# Side-chain replacements in a minibinder against an ABM domain-containing protein

The target was an ABM domain-containing protein from the FCB group.

Target sequence: MAYLRTTVARWDMDLFSPEAEEIFRRIGTEGVQVFRRQPGFVRYRLMRADASTTVAVAEWESEALGLAGAQNFRAWLGESGIMDHLTLETRAGDLVAAS

Starting binder sequence: HHHFLSPREQERYLRNMSENFAIARALLRILRRKRRALRRQGGNSQAARQLRREIREAEEALASVLRSLEGYQRFLDLLQ

Here is the predicted structure of the unmutated complex.
């Protein structure tokens, strides 16, 4: 059963600033490669919801692979220093309907 | 001399360790549920073969998470 993880991040910076744009560039390059290396990764979408909040959705082939893959991505956020600028709240579950 | 971590680094490692334990616990619950379901299948049905694949997948995921916890053991050693 496909599995989705939705993560809301609250940031300590203005997400329209040059600092934030550089972080988004790093996520879109380095971060995406971390996802692509994980077994069962399907898709990642990151949204800037407002000046201090992002919402991301990651899709995985299974809950088990999604749990391990999410842990690996959070490890990269820590190693890159990005985790120091945000807090995360996650909701996750089975994909029960899609187009 | 032992390495000394800043307070911010200590908080980050403790938060990551707490999250990793929660993930490991979730994987163990998944394994318990699927192993129970497999015992109910009795034999080599398509459902049993799928459950065995899912169990192996979850075991590999758990192994990956537990390897990350080994890194956090070094962090705990630094606090001593």

All structures and outcomes were computed predictions, and none was confirmed by experiment.

## 1. Mutant at positions 8, 19, 20 and 57

The starting binder, the first parent sequence, received p.Arg8Tyr, p.Glu19Arg and p.Asn20Gln in helix 1 and p.Glu57Asp in helix 2. The original residues had contacted, respectively, the target's Asp84, Arg74, Gln71, and Ser62 with Leu65. The prediction: a worse binder, leaving the parent sequence in place. No reliable complex emerged, but turning the salt-bridge partner of target Arg74 into another arginine may have introduced repulsion.

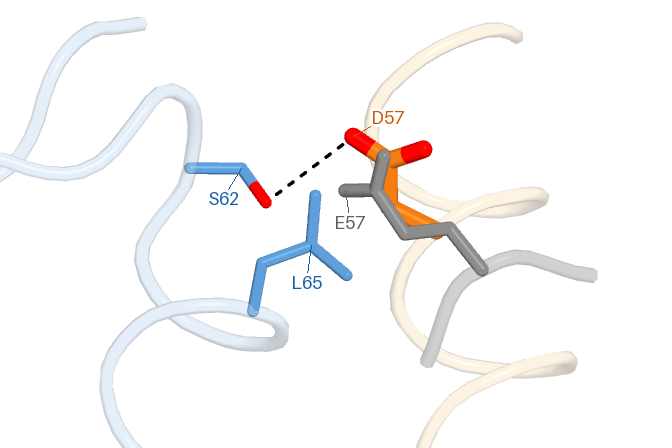
The p.Glu57Asp site, with the old side chain in gray, the new in orange, and target Ser62 and Leu65 in blue. Throughout, dashed lines are the polar contacts of just the one model drawn; some don't hold up in repeat predictions, and the text doesn't count them.

## 2. Mutant at positions 39 and 46

The replacements p.Arg39Ala in helix 1 and p.Gln46Arg in helix 2 altered residues without persistent target contacts. They left predicted binding about unchanged and were not kept. Neither new side chain engaged the target, which probably explained the indifference.

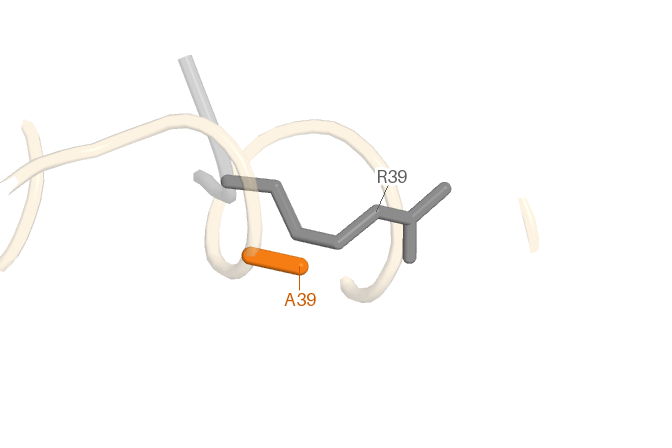
The p.Arg39Ala site, with no target residue near enough to draw.

## 3. Mutant at positions 12 and 57

Here p.Arg12Lys altered a salt-bridge partner of target Asp84, while p.Glu57Lys reversed the charge beside target Ser62 and Leu65. Against the parent sequence, the mutant was predicted to bind far more weakly. Its placement was uncertain, and the loss could not be assigned to either lysine.

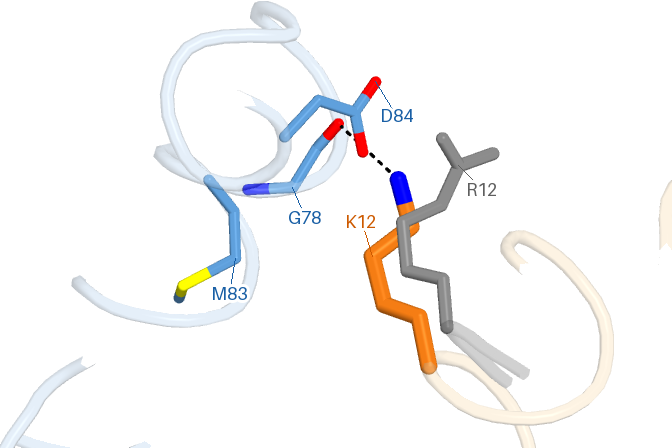
The p.Arg12Lys site with target Gly78, Met83 and Asp84.

## 4. Mutant at positions 8 and 23

In helix 1, p.Arg8Gly removed a hydrogen-bond donor to the backbone of target Asp84, and p.Ile23Leu reshaped a residue resting against target Leu67 and Gln71. The expectation from modelling was greatly weakened binding. No dependable contacts could be read, although glycine may have loosened the helix and leucine may have fitted less well.

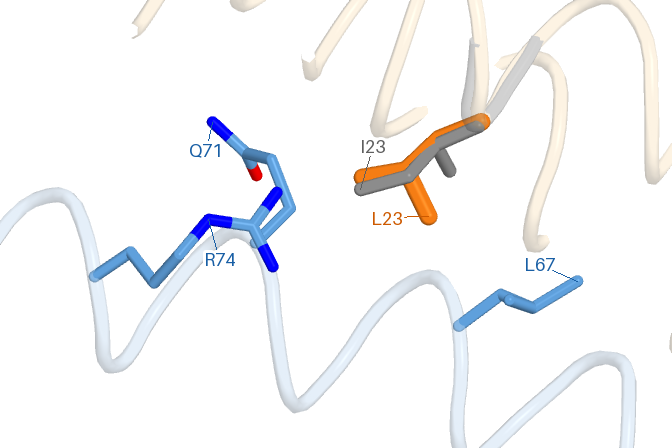
The p.Ile23Leu site with target Leu67, Gln71 and Arg74.

## 5. Mutant at positions 64 and 68

In helix 2, p.Ser64Tyr enlarged a residue grazing target Asn72, and p.Ser68Ala removed a hydroxyl hydrogen-bonded to target Gln71. The computed result: a far worse binder. The complex was poorly defined; crowding by tyrosine and loss of the polar contact were both plausible causes.

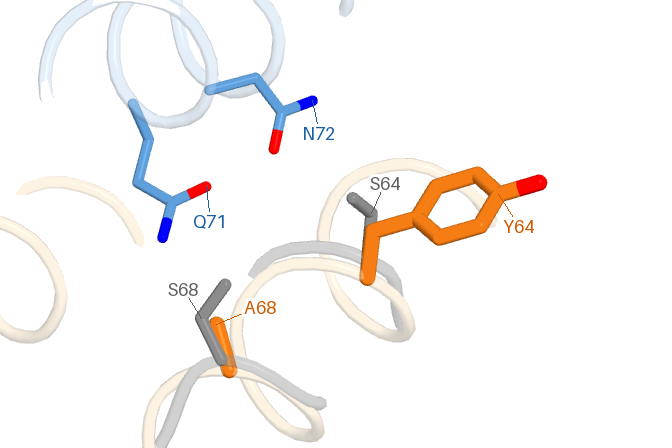
The replacements p.Ser64Tyr and p.Ser68Ala, overlaid on the parent pose, with target Gln71 and Asn72.

## 6. Mutant at positions 30 and 65

The replacements p.Ile30Gly and p.Val65Phe changed residues lying against target Glu63 and Ala68, respectively. Together they sharply weakened predicted binding. No convincing arrangement was found, perhaps because glycine stripped packing from helix 1 or phenylalanine crowded the interface at helix 2.

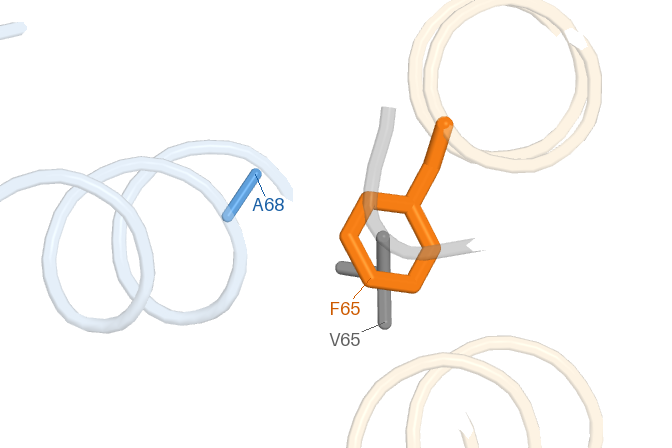
The p.Val65Phe site with target Ala68.

## 7. Mutant at positions 33 and 57

This mutant combined p.Arg33His, at a marginal contact with target Glu63, and p.Glu57Tyr, beside target Ser62 and Leu65. Compared with the parent sequence, its modelled binding was much weaker. The geometry remained unresolved, but histidine, shorter than arginine and mostly neutral, may have complemented the target's glutamate poorly.

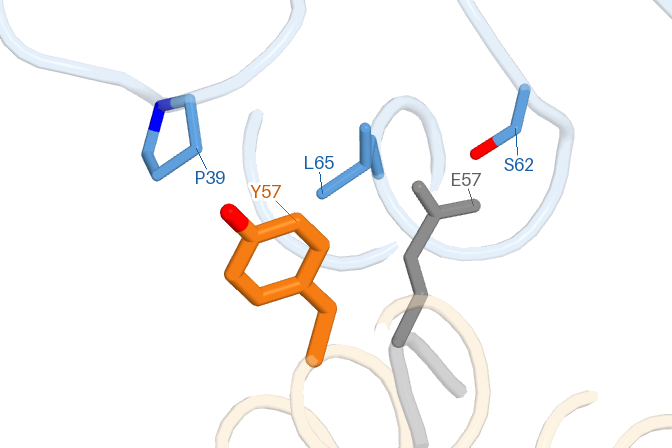
The p.Glu57Tyr site with target Pro39, Ser62 and Leu65.

## 8. Mutant at positions 57 and 61

On successive turns of helix 2, p.Glu57Asn shortened the hydrogen-bond partner of target Ser62, and p.Ala61Ile enlarged a residue touching target Ala64. Binding was expected to suffer greatly. The mutant could not be placed reliably; a branched side chain may not have fitted where a methyl group had.

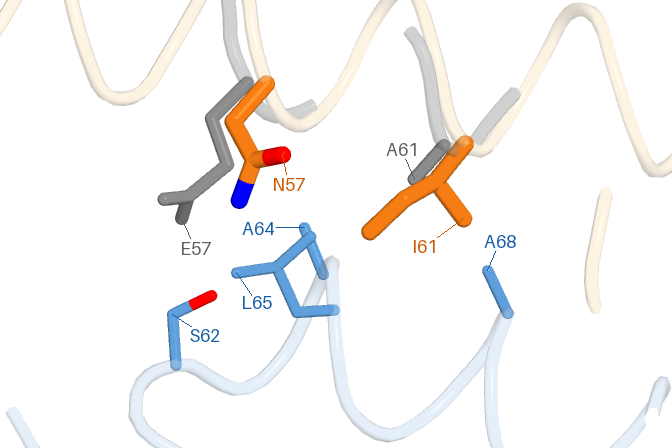
The replacements p.Ala61Ile and p.Glu57Asn, overlaid on the parent pose, with target Ser62, Ala64, Leu65 and Ala68.

## 9. Mutant at positions 8, 12, 19 and 27

Along helix 1, p.Arg8Tyr and p.Arg12His replaced the partners of target Asp84, p.Glu19Val that of target Arg74, and p.Leu27Val that of target Ala64 and Leu67. The prediction: a much poorer binder. No trustworthy interface emerged. Lost charge pairing, reduced packing and valine's low helix propensity could each have contributed.

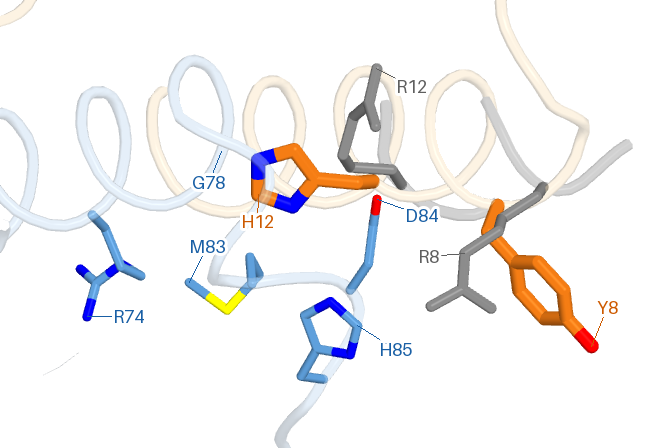
The p.Arg12His and p.Arg8Tyr sites with target Arg74, Gly78, Met83, Asp84 and His85.

## 10. Mutant at positions 27 and 58

Here p.Leu27Phe enlarged the residue seated on target Ala64 and Leu67, while p.Ala58Gly removed a methyl group skimming that alanine. The pair greatly reduced computed binding. Contacts were indeterminate, but the rigid ring may have fitted badly, or glycine may have destabilised helix 2.

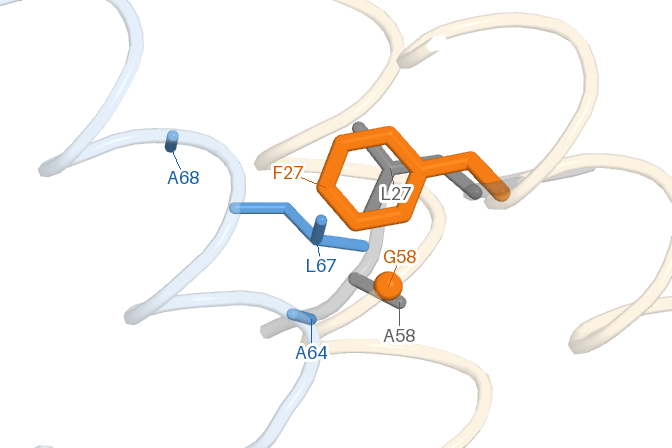
The p.Leu27Phe and p.Ala58Gly sites with target Ala64, Leu67 and Ala68.

## 11. Mutant at positions 19 and 57

The replacement p.Glu19Ala removed the salt bridge to target Arg74, and p.Glu57Gln neutralised the partner of target Ser62 and Leu65. Mutant and parent sequence were predicted to bind about equally, and the parent was retained.

Binder Ala19 only brushed target Gln71, while binder Gln57 still lay against target Leu65. Hydrogen bonds to target Ser62 and Gln71 disappeared, as did binder Leu27's contact with target Leu67. New packing against target Gly78, Pro39 and Leu65 may have compensated. Neither glutamate appeared indispensable.

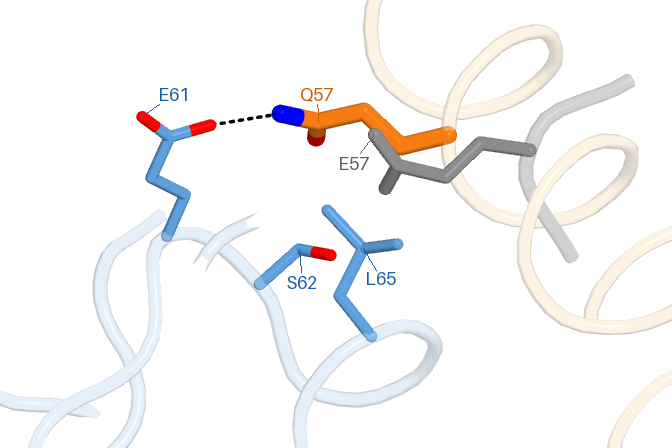
The p.Glu57Gln site with target Glu61, Ser62 and Leu65.

## 12. Mutant at positions 22 and 57

This mutant paired p.Ala22Arg, at a helix 1 position lacking stable target contact, with p.Glu57Leu, which removed the hydrogen bond to target Ser62. The computed expectation was weaker binding. With no well-defined complex, the contacts offered no explanation.

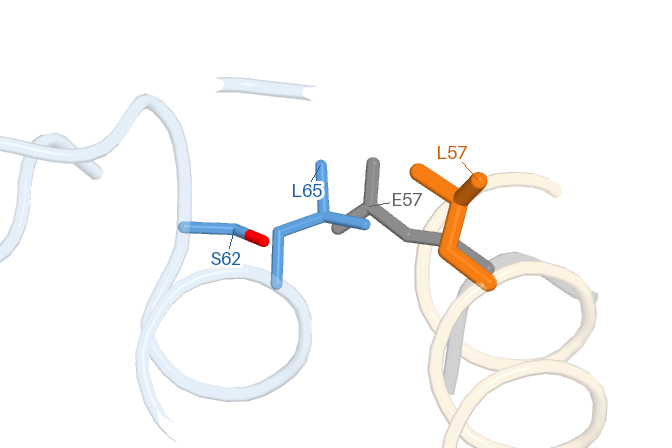
The replacement p.Glu57Leu, overlaid on the parent pose, with target Ser62 and Leu65.

## 13. Mutant at positions 20 and 23

In helix 1, p.Asn20Gln lengthened a hydrogen-bond partner of target Gln71, and p.Ile23His put a polar ring where isoleucine had met target Leu67 and Gln71. The prediction: a far better binder, which became the parent sequence.

Binder His23 preserved that packing, reached target Ala70 and hydrogen-bonded to target Arg5 and Gln71. Binder Gln20 touched target Gln71 without the former hydrogen bond, and binder Ala26 gained contact with target Leu67. Histidine's ability to both pack and hydrogen-bond probably suited this partly polar surface, although neither replacement was tested alone.

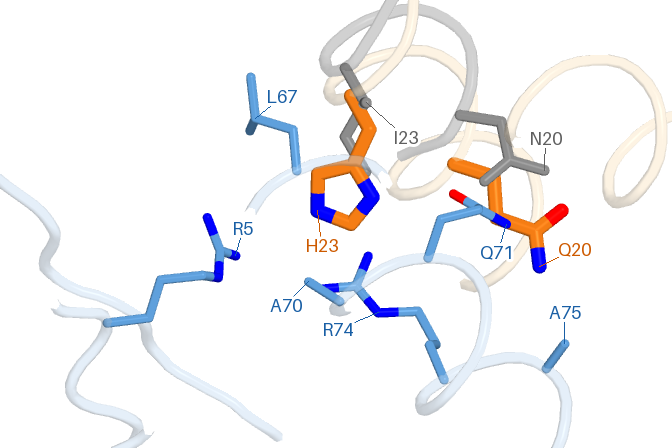
The p.Ile23His and p.Asn20Gln sites with target Arg5, Leu67, Ala70, Gln71, Arg74 and Ala75.

## 14. Mutant at positions 58 and 68

Here p.Ala58Ser added a hydroxyl at a faint contact with target Ala64, and p.Ser68Tyr enlarged a hydrogen-bond partner of target Gln71. These replacements severely weakened predicted binding. No settled arrangement resulted; tyrosine's bulk or serine's polarity beside a methyl group may have been unfavourable.

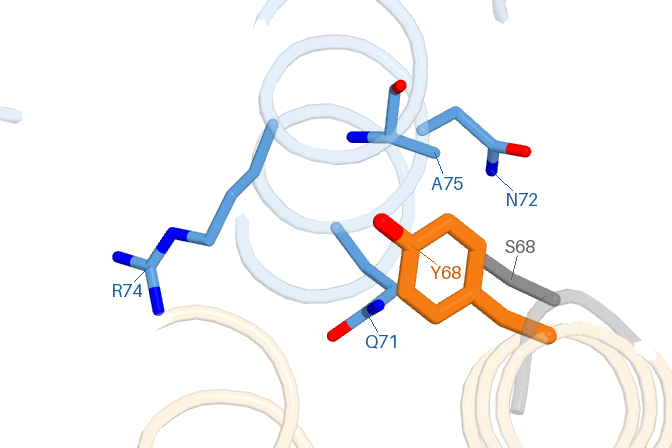
The replacement p.Ser68Tyr, overlaid on the parent pose, with target Gln71, Asn72, Arg74 and Ala75.

## 15. Mutant at positions 27 and 58

The replacement p.Leu27Lys introduced charge where leucine had covered target Ala64 and Leu67, while p.Ala58Ile enlarged a residue just reaching that alanine. Relative to the parent sequence, modelled binding was far weaker. The interface was uncertain, but burying lysine against a nonpolar patch would probably have been costly.

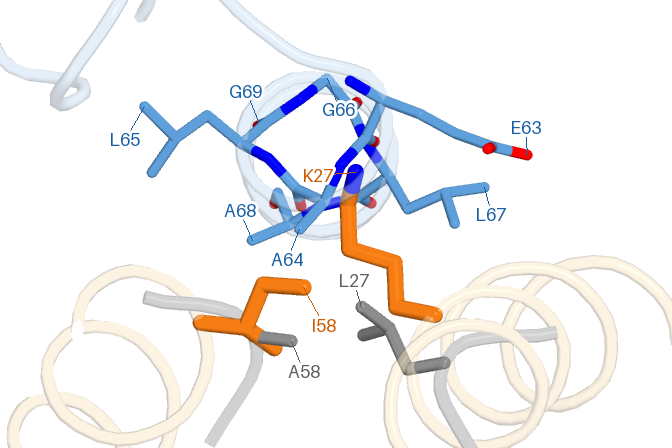
The replacements p.Leu27Lys and p.Ala58Ile, overlaid on the parent pose, with target residues Glu63 to Gly69.

## 16. Mutant at positions 57 and 58

The adjacent replacements p.Glu57Leu and p.Ala58Leu altered the partner of target Ser62 and Leu65 and the slight contact with target Ala64. Binding was expected to be far stronger, and this mutant became the parent sequence.

The binder shifted, bringing its Leu57 against target Pro39 and its Leu58 against target Ala64. Binder Arg12 gained a salt bridge to target Asp12 and packing with target Leu86 and Thr87. Binder His23 lost its hydrogen bonds to target Arg5 and Gln71 and its contact with target Ala70. Added nonpolar surface probably favoured the new position. Since mutant 12 also carried p.Glu57Leu, any benefit from that replacement apparently depended on context.

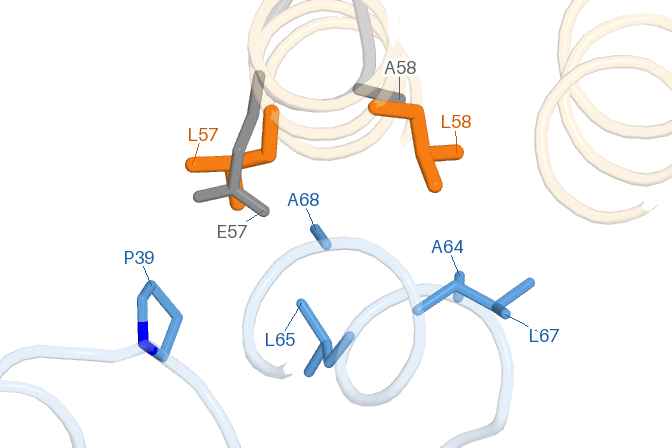
The replacements p.Glu57Leu and p.Ala58Leu, with the previous binder overlaid on the new pose, beside target Pro39, Ala64, Leu65, Leu67 and Ala68.

## 17. Mutant at positions 15, 30, 31 and 68

Here p.Arg15Ile changed a residue touching target Thr87, and p.Ile30Val one touching target Glu63 and Ala64. Alongside them, p.Leu31Ile and p.Ser68Asp altered residues lacking persistent contacts in the shifted complex. The prediction: a better binder, adopted as the parent sequence.

Binder Ile15 and Val30 kept the earlier contacts, the valine adding target Leu67, while binder Ile31 remained unengaged. Binder Asp68 formed a hydrogen bond to target Gln71 and a salt bridge to target Arg74. Elsewhere, binder Tyr72 hydrogen-bonded to that arginine, binder Glu19 met target Glu89, and binder Arg12 lost a hydrogen bond to the backbone of target Asp84. The new charge pair plausibly helped, but its contribution was not isolated.

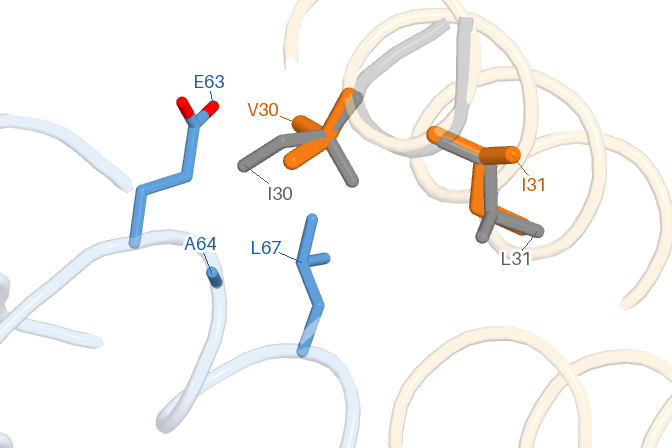
The p.Ile30Val and p.Leu31Ile sites with target Glu63, Ala64 and Leu67.

## 18. Mutant at positions 33, 61, 64 and 65

The replacement p.Arg33Glu reversed a charge paired with target Glu63, while p.Ala61Asp, p.Ser64Ala and p.Val65Thr changed residues surrounding target Gln71, to which the serine was hydrogen-bonded. Together they greatly weakened predicted binding. No credible complex remained; charge repulsion, a lost hydrogen bond and polar groups at packing sites were all possible causes.

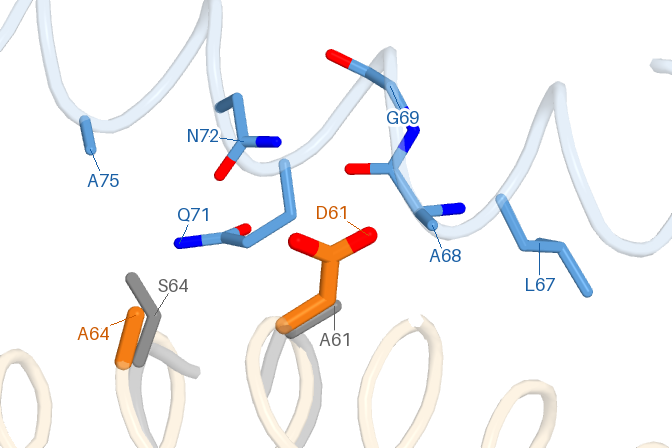
The replacements p.Ala61Asp and p.Ser64Ala, overlaid on the parent pose, with target Leu67, Ala68, Gly69, Gln71, Asn72 and Ala75.

## What the predictions favoured

Mutant 17 was the best design, with predicted binding far stronger than at the start and a confidently modelled interface. It combined the replacements of mutants 13, 16 and 17.

Final sequence: HHHFLSPREQERYLINMSEQFAHARALLRVIRRKRRALRRQGGNSQAARQLRREIRLLEEALASVLRDLEGYQRFLDLLQ

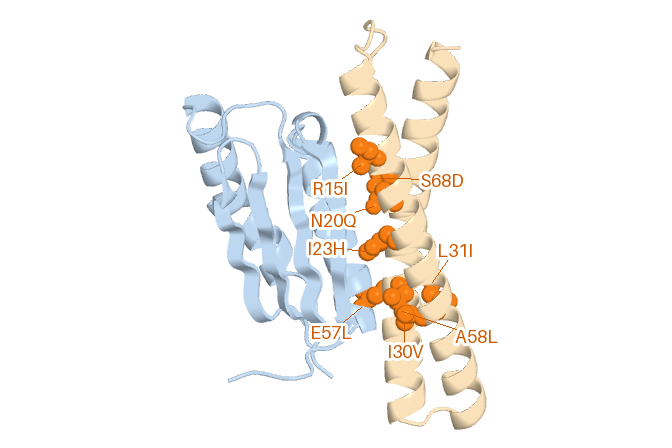
The final complex, with the target in pale blue, the binder in pale orange and side chains differing from the start as orange spheres.

The predictions favoured aliphatic side chains over target Ala64 and Leu67, supplied by binder Ala26, Leu27, Val30 and Leu58, with binder His23 adding a ring that both packed and hydrogen-bonded. Target Gln71 and Arg74 suited polar or acidic partners, namely binder Gln20, Ser64, Asp68 and Tyr72, beside the binder's compact, nonpolar Ala61 and Val65. Along the target strand from Leu86 to Thr90, binder Ile15 provided packing, while binder Asn16 and Glu19 hydrogen-bonded to the backbone. Binder Arg12 and Arg33 supplied positive charges for target Asp12 and Glu63.

The predictions disfavoured binders with glycine in the helices, lysine, phenylalanine or valine at position 27, loss of arginine at 33, bulky or polar residues at 61 and 65, or tyrosine at 64 or 68. These cautions remained inferences, because every such replacement was accompanied by another.